The surface covered by this nanobody lay on a DUF192 domain-containing protein from a Phycisphaerae bacterium. It comprised a short, polar stretch of helix, an extended loop bearing aromatic and charged side chains, and a glutamate on a nearby strand.

Target sequence: MYRATILVTLWLSMFLLPAGCQEPDKVQRLPTLQMQIGNKNFTLEVADTEQAQQAGLMFRDSMPADHGMIFVFDKAEVQGFWMKNTRIPLDIIYVAPDGIVVAIKPMQPFDLRSTSSDKPAQYAIELNQGAAAACGLKKGDKLTIPAPPKKGPASTQSR

Starting nanobody: QVQLQESGGGLVQAGGSLRLSCTVSGRTFSIVGIGWFRQAAGKGREFVAAMDLREGIAYHTDSVKGRFTISKDSAKNTMYLQMNSLKPEDTAVYYCAHLDKDWRNLSASKFDNWGQGTQVTVSS

In silico complex, binder last:
Amino acid sequence: MYRATILVTLWLSMFLLPAGCQEPDKVQRLPTLQMQIGNKNFTLEVADTEQAQQAGLMFRDSMPADHGMIFVFDKAEVQGFWMKNTRIPLDIIYVAPDGIVVAIKPMQPFDLRSTSSDKPAQYAIELNQGAAAACGLKKGDKLTIPAPPKKGPASTQSR
Amino acid sequence: QVQLQESGGGLVQAGGSLRLSCTVSGRTFSIVGIGWFRQAAGKGREFVAAMDLREGIAYHTDSVKGRFTISKDSAKNTMYLQMNSLKPEDTAVYYCAHLDKDWRNLSASKFDNWGQGTQVTVSS
Repeated sequence: MYRATILVTLWLSMFLLPAGCQEPDKVQRLPTLQMQIGNKNFTLEVADTEQAQQAGLMFRDSMPADHGMIFVFDKAEVQGFWMKNTRIPLDIIYVAPDGIVVAIKPMQPFDLRSTSSDKPAQYAIELNQGAAAACGLKKGDKLTIPAPPKKGPASTQSR
Repeated sequence: QVQLQESGGGLVQAGGSLRLSCTVSGRTFSIVGIGWFRQAAGKGREFVAAMDLREGIAYHTDSVKGRFTISKDSAKNTMYLQMNSLKPEDTAVYYCAHLDKDWRNLSASKFDNWGQGTQVTVSS
């Protein structure tokens, strides 16, 4: 005499976990592009709007090993990134307008110091820490940056 | 509508000190930060230092670290840049600038209002 398994109730708890957090859905909906960095292909969320560049990868607990974020600036300037509210250990890759890597630096979770590009950069790429070395990327390498997927919307704000 | 006014520039010998002031007026409760930039003749504006006014956290570029200190006097709505051990390479027009939003990065284009600038000249 066997009873029906009570295990049928298991999926209720799984189905009761819709995307209930409000803040992560905004950051997680950024358009992506594919690009080769060193010897590996990455999927990068594109931060080319004001809101995307304010948030970046803040409040995320992890990302896939082959993922990251590319910040696309309107012009090349010396950049300084910090890790406020940023939980993922990151590599930052600073890229000149011509695709030349001008700096590669690690950034630790919650570090409030500014990590400088040292030279003008028009792009900044954030990967999981260690990924730049693992894919063989070096300062001075040339990256092919795909054209931005779309113009940054005017809704980012009046300047 | 935030207005910024620099003062304290001038001529100084190498190794000397100056203290720049940035007085903030107008609509002030929306300020996230105040930064200092400098522009040498024929060059673009270069980040020098900034402070997040809500948390009191200071940032400096490497070339001035240990020589320049940014501070505030909240009662006077005034930001200071103390410049010590001045070098001829520090010769520039110094600007203070307003930041009204948080960003993952700081560069000149992220700052929305600028003062008129004050000349600092360091002679050898």

The binder's CDR3 ran from the target's helical Glu50, Gln53 and Gln54 along its Glu77 to Trp82 segment, while CDR2 met target Trp82, Lys84 and Leu112. Numbering is sequential along each chain and follows no antibody scheme. All structures and binding effects were computed, not measured. Each design was compared with the reference, the best sequence up to that point.

## Design 1: Trp103Lys

Relative to the reference, Trp103Lys in CDR3 was predicted to strongly disfavor complex formation. The tryptophan had rested against target Glu50, Gln53 and Gln54, with a backbone hydrogen bond to target Trp82. Lysine only grazed the surface and lost that bond, and binder Lys101 lost its salt bridge to target Glu50, suggesting a disturbed loop.

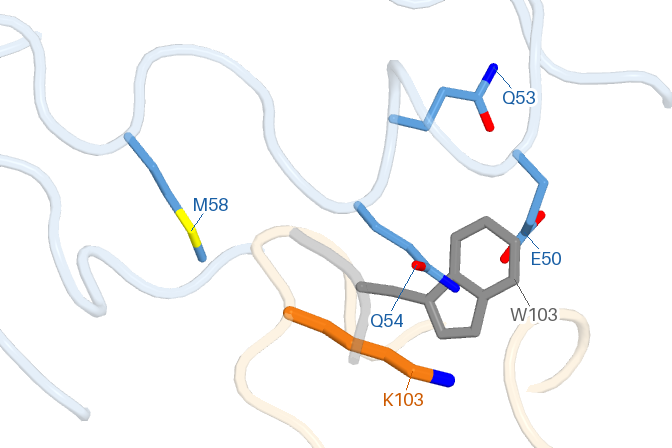
Trp103Lys beside target Glu50, Gln53, Gln54 and Met58, with the old side chain gray, the new one orange and target residues blue. Dashes in these pictures mark polar contacts in a single prediction; only those that persist from model to model count as bonds in the text.

## Design 2: Asp102Glu, Asn105Leu, Ser107Asn, Ser109Asn

Together, Asp102Glu, Asn105Leu, Ser107Asn and Ser109Asn severely compromised predicted affinity, and no reliable complex emerged. Binder Asn105 had hydrogen-bonded to target Gln79, and both serines to target Glu77. Longer side chains may have fitted this polar edge poorly, but no single replacement could be blamed.

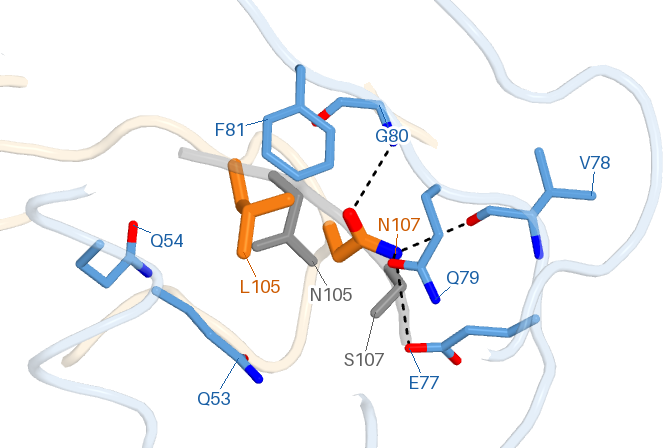
Asn105Leu and Ser107Asn near target Glu77, Gln79, Gly80 and Phe81.

## Design 3: Trp103Tyr

Modeling suggested that, upon Trp103Tyr, the binder retained about the same affinity. Tyrosine preserved the packing on the target helix and the backbone bond to target Trp82, so one aromatic ring apparently substituted for another. An added hydrogen bond to target Glu50 brought no evident benefit, and the reference stood.

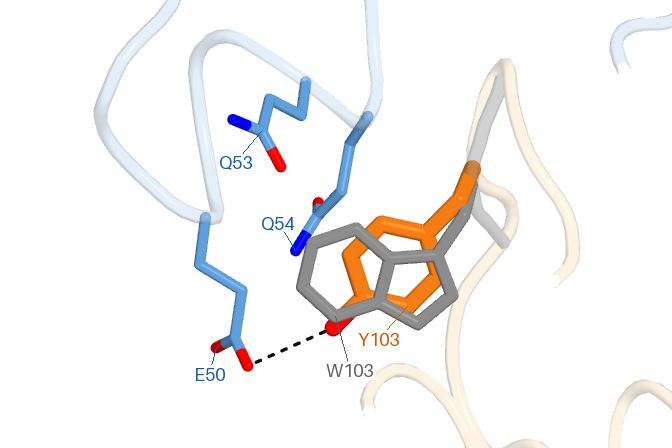
Trp103Tyr beside target Glu50, Gln53 and Gln54.

## Design 4: Asp102Glu, Arg104Asn

For the Asp102Glu, Arg104Asn variant, predicted binding deteriorated sharply, leaving no credible pose. Binder Asp102 had hardly reached the target, whereas Arg104 had lain against target Met58 and Phe81 and formed a salt bridge with target Glu126. Short, neutral asparagine could hardly do both, making it the likelier cause.

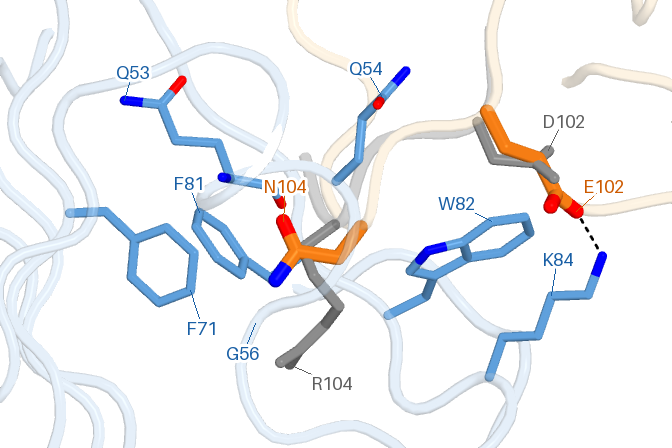
Arg104Asn and Asp102Glu near target Gln54, Phe81, Trp82 and Lys84.

## Design 5: Phe29Ser, Trp103Ser, Asn105Ala, Asp112Leu

With Phe29Ser, Trp103Ser, Asn105Ala and Asp112Leu, computed affinity was higher than that of the reference. Binder positions 29 and 112 made no lasting target contact before or after. Ser103 gave up the helix packing but kept its backbone bond to target Trp82. Ala105 still touched target Phe73 and Phe81, while the hydrogen bond to target Gln79 passed to binder Ser107. Binder Leu106 gained packing on target Gly80 and Trp82, so smaller side chains perhaps let CDR3 settle closer. All four replacements were carried forward, their separate contributions unknown.

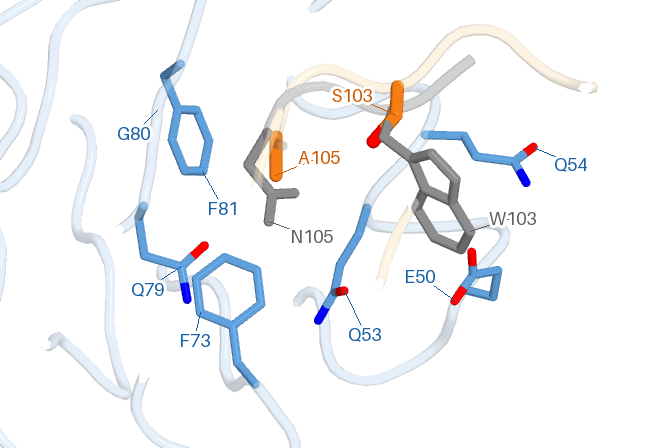
Asn105Ala and Trp103Ser near target Glu50, Gln54, Phe73, Gln79 and Phe81.

## Design 6: Asp102Gly, Ser103Asp, Arg104His, Ala105Val

The combination of Asp102Gly, Ser103Asp, Arg104His and Ala105Val seemed, in the model, to greatly disfavor complex formation. Glycine removed the salt bridge that the reference's Asp102 made with target Lys84, and Asp103 put negative charge beside target Glu50. His104 reached target Glu126 with a hydrogen bond in place of a salt bridge. Poorer charge pairing plausibly outweighed the extra contact of Val105 with target Phe71.

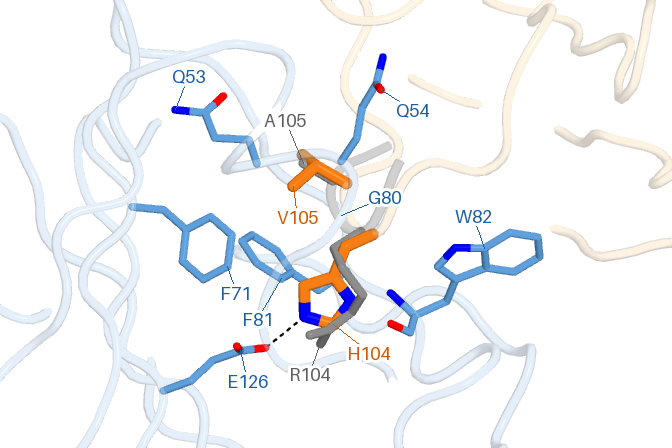
Arg104His and Ala105Val near target Phe71, Phe81, Trp82 and Glu126.

## Design 7: Tyr59Ile, Ser103Asp, Arg104Phe, Leu106Val

The replacements Tyr59Ile, Ser103Asp, Arg104Phe and Leu106Val drastically reduced expected affinity, and the binder could not be placed with confidence. Binder Tyr59 and Leu106 had both packed on target Trp82. Phenylalanine at 104 offered no charge for target Glu126, one plausible cause among several.

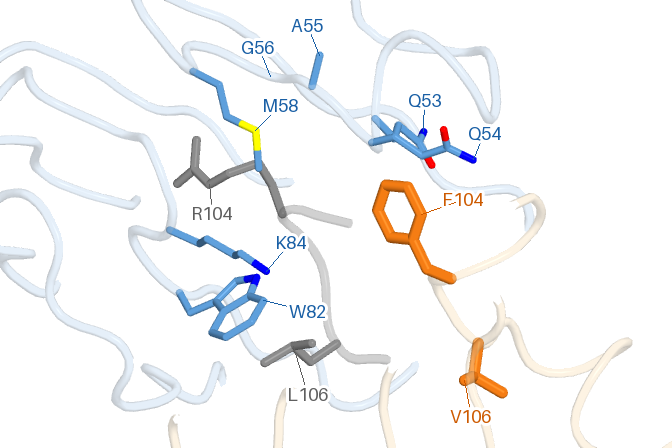
Arg104Phe and Leu106Val near target Gln54, Met58 and Trp82, with the variant laid onto the earlier design's pose.

## Design 8: Tyr59Leu

Upon Tyr59Leu in CDR2, the binder gained affinity in the model. Tyrosine had touched target Trp82 and Leu112, while leucine touched only Trp82. A compact hydrophobic group may have suited the indole ring better, although the contacts alone did not explain the gain. This design became the reference.

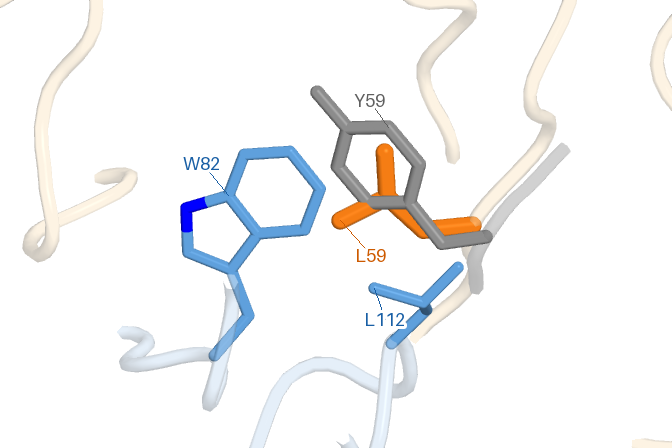
Tyr59Leu beside target Trp82 and Leu112.

## Design 9: Gly33Ser, Asp102Glu

For the Gly33Ser, Asp102Glu variant, binding probably improved, according to the calculation. Position 33, in CDR1, stayed clear of the target. Glu102 packed against target Lys84 where aspartate had formed a salt bridge, and binder Ser103 and Arg104 gained packing on target Gln54. The loop may have seated better, though neither replacement was tested alone. Both entered the reference.

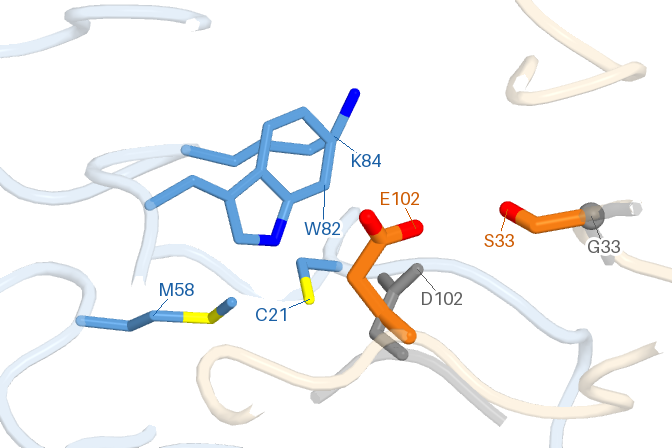
Asp102Glu and Gly33Ser near target Met58, Trp82 and Lys84, with the old binder laid onto the new pose.

## Design 10: Arg54Met, Glu55Met, Ser103Asn, Leu106Trp

With Arg54Met, Glu55Met, Ser103Asn and Leu106Trp, predicted affinity was lower than that of the reference. Binder position 54 remained out of contact, Trp106 kept leucine's partners, and Asn103 added a hydrogen bond to target Glu50. However, Met55 forfeited a salt bridge to target Lys84, and binder Arg104 lost its contacts with target Gln54. Either loss could have contributed.

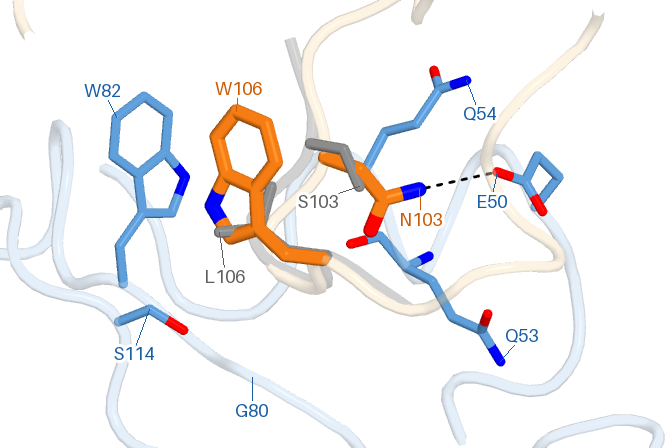
Ser103Asn and Leu106Trp near target Glu50, Gln54, Gly80 and Trp82.

## Design 11: Asp52Arg, Lys101Thr, Glu102Ile, Ser107Pro

Relative to the reference, Asp52Arg, Lys101Thr, Glu102Ile and Ser107Pro were predicted to make complex formation much less favorable. Arg52 turned a salt bridge with target Lys84 into a meeting of like charges, and Ile102 left that lysine. Proline could not donate serine's hydrogen bonds to target Glu77 and Gln79. New contacts, from Arg52 and Ile102 to target Glu23 and from Thr101 to target Gln54, apparently failed to compensate.

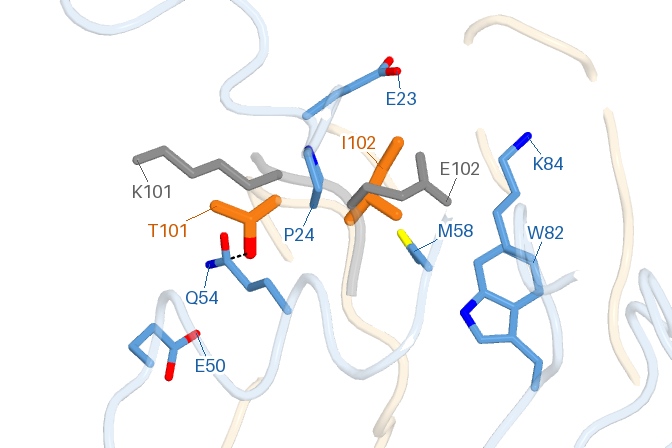
Glu102Ile and Lys101Thr near target Glu23, Glu50, Gln54 and Lys84.

## Design 12: Arg104Asn, Ala105Thr, Ser107Ile, Lys110Ser

Combining Arg104Asn, Ala105Thr, Ser107Ile and Lys110Ser heavily compromised modeled affinity and gave no dependable pose. The replacements removed the positive charges paired with target Glu126 and Glu50, along with the hydroxyl facing target Glu77. Three acidic target residues thus lost polar partners at once, a likely explanation.

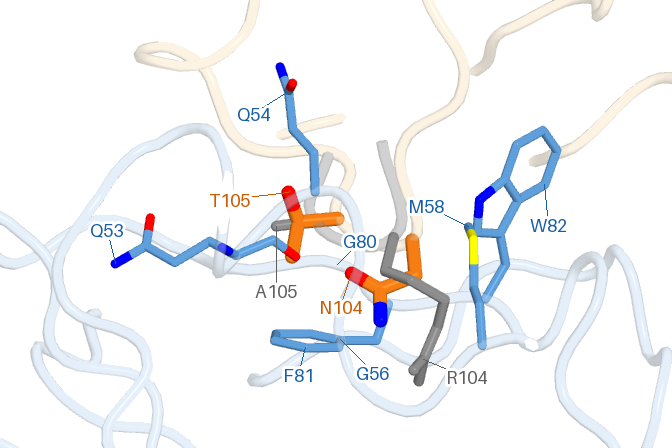
Arg104Asn and Ala105Thr near target Gln54, Met58, Phe81 and Trp82.

## Design 13: Glu102Tyr, Ala108Tyr

Modeling suggested that, with Glu102Tyr and Ala108Tyr, the binder lost much of its affinity. Tyr102 abandoned target Lys84 for target Gln22 and Glu23, while Tyr108 packed on target Glu77, which alanine had only brushed. The binder shifted position, perhaps to accommodate the two rings.

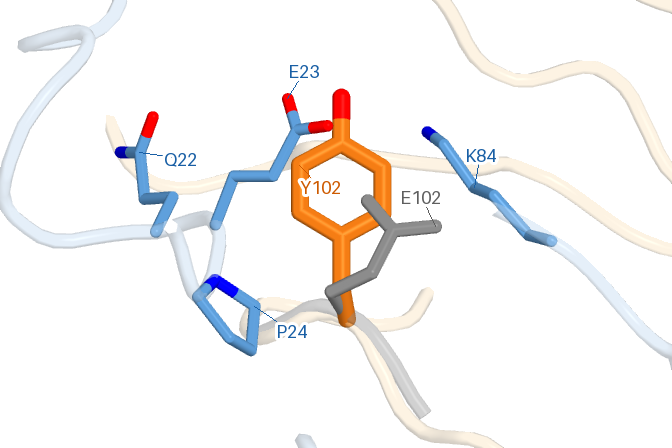
Glu102Tyr near target Gln22, Glu23 and Lys84, with the old binder laid onto the new pose.

## Design 14: Leu59Asn, Ser109Lys

For the Leu59Asn, Ser109Lys variant, binding was expected to deteriorate greatly. Asn59 still touched target Trp82 and added a hydrogen bond to the target's Leu112 backbone. Lys109 reached target Asp74 for a salt bridge but let go of target Glu77, and binder Ser107 lost its bonds to target Glu77 and Gln79. This unraveling of short polar links seemed the more probable cause.

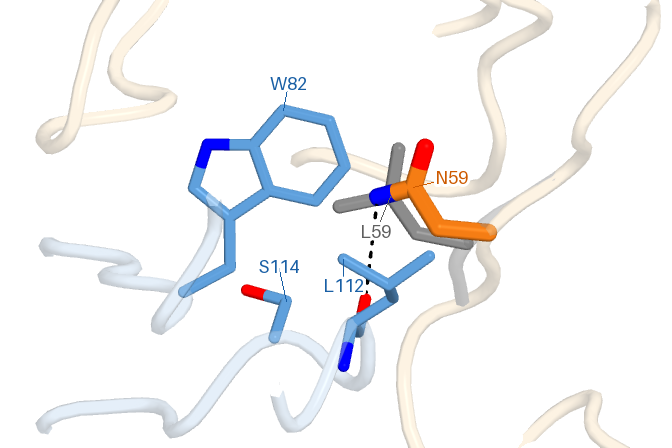
Leu59Asn beside target Trp82, Leu112 and Ser114.

## Design 15: Glu102Arg, Ser103Thr

The Glu102Arg, Ser103Thr variant's computed affinity was lower than that of the reference. Arg102 paired with target Glu23 but brought positive charge beside target Lys84, which lost its salt bridge to binder Asp52. Thr103 added a hydrogen bond to the target's Gln53 backbone. The charge reversal may have cost more than these additions supplied.

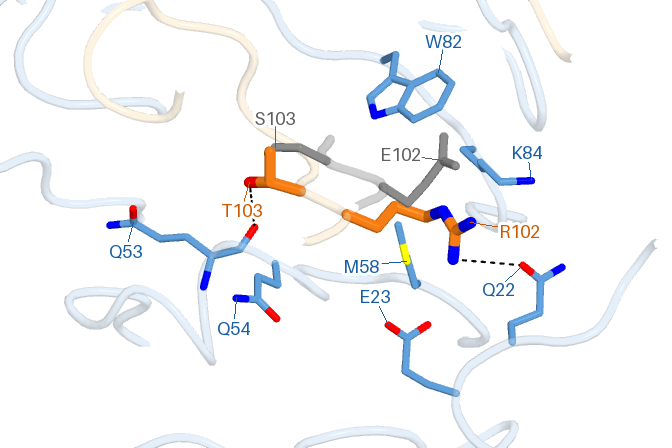
Glu102Arg and Ser103Thr near target Glu23, Gln53, Gln54 and Lys84.

## Design 16: Arg104Lys

Arg104Lys seemed to disfavor complex formation in the model. Lysine kept the salt bridge to target Glu126 and the packing on target Met58 and Phe81. Its backbone bond moved from target Gln54 to Gln53, however, and binder Lys110 lost its salt bridge to target Glu50. Charge alone was apparently insufficient, and arginine's longer reach and flat guanidinium group may have positioned the loop better.

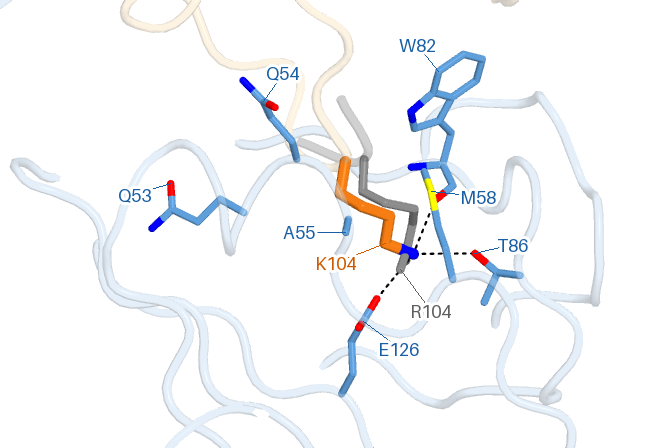
Arg104Lys among target Gln53, Gln54, Met58, Trp82, Thr86 and Glu126.

## Design 17: Leu106Phe, Ser107Ala

The Leu106Phe and Ser107Ala pair markedly compromised predicted affinity. Phe106 kept its backbone bond to target Gly80 but no longer packed on that residue. Ala107, lacking a hydroxyl, lost the hydrogen bonds to target Glu77 and Gln79. Both changes plausibly loosened the hold on this target loop.

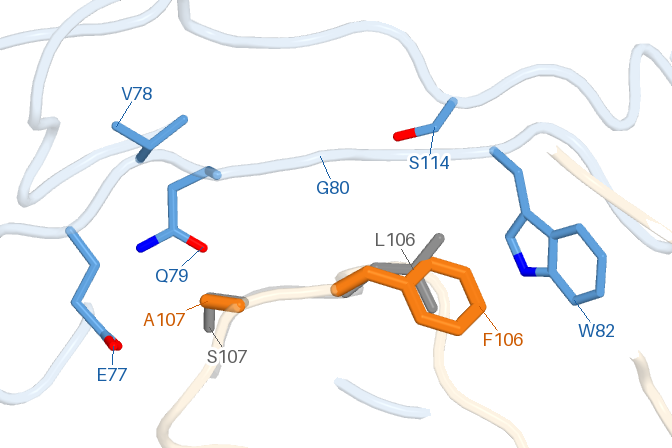
Leu106Phe and Ser107Ala near target Glu77, Gln79, Gly80 and Trp82.

## Design 18: Ser109Val

Upon Ser109Val, the modeled binder lost a great deal of affinity. Serine had bonded to target Glu77 through both backbone and side chain, whereas valine scarcely reached it. A new backbone bond from binder Ala108 to that glutamate did not make up the difference, and framework contacts with target Val78 and Ser114 also disappeared. A small hydrogen-bond donor therefore seemed important here.

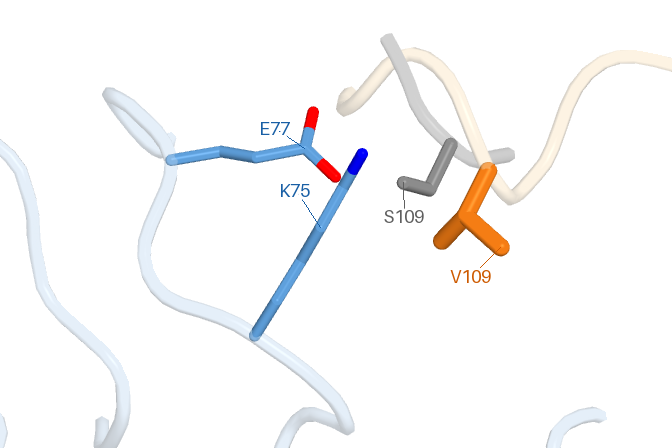
Ser109Val beside target Lys75 and Glu77.

## What the predictions favored

Design 9 was the best overall, with a confidently modeled interface and predicted binding far better than at the start. It carried Phe29Ser, Gly33Ser, Tyr59Leu, Asp102Glu, Trp103Ser, Asn105Ala and Asp112Leu.

Final sequence: QVQLQESGGGLVQAGGSLRLSCTVSGRTSSIVSIGWFRQAAGKGREFVAAMDLREGIALHTDSVKGRFTISKDSAKNTMYLQMNSLKPEDTAVYYCAHLDKESRALSASKFLNWGQGTQVTVSS

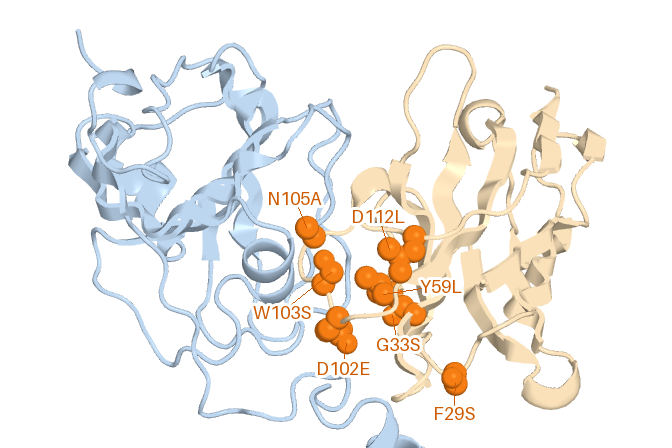
The final complex, with the target pale blue, the binder pale orange and side chains differing from the start shown as orange spheres.

The predictions favored a CDR3 held by backbone hydrogen bonds to target Gln54, Gly80 and Trp82. Binder Arg104 formed its center, crossing hydrophobic target residues to pair with Glu126. Binder Ser107 and Ser109 supplied small hydroxyl groups for target Glu77, and Lys110 met target Glu50. Leucines at binder positions 59 and 106 packed on target Trp82, and acidic residues at 52, 55 and 102 surrounded target Lys84. Small residues at binder positions 103 and 105 were favored, though only as part of a group of replacements.

Single replacements argued against lysine at binder positions 103 or 104 and valine at 109. Combined replacements also warned, less conclusively, against positive charge near target Lys84, removal of the Ser107 hydroxyl and aromatic bulk at binder positions 102, 106 and 108. In these predictions, new contacts did not repay the loss of the central polar ones.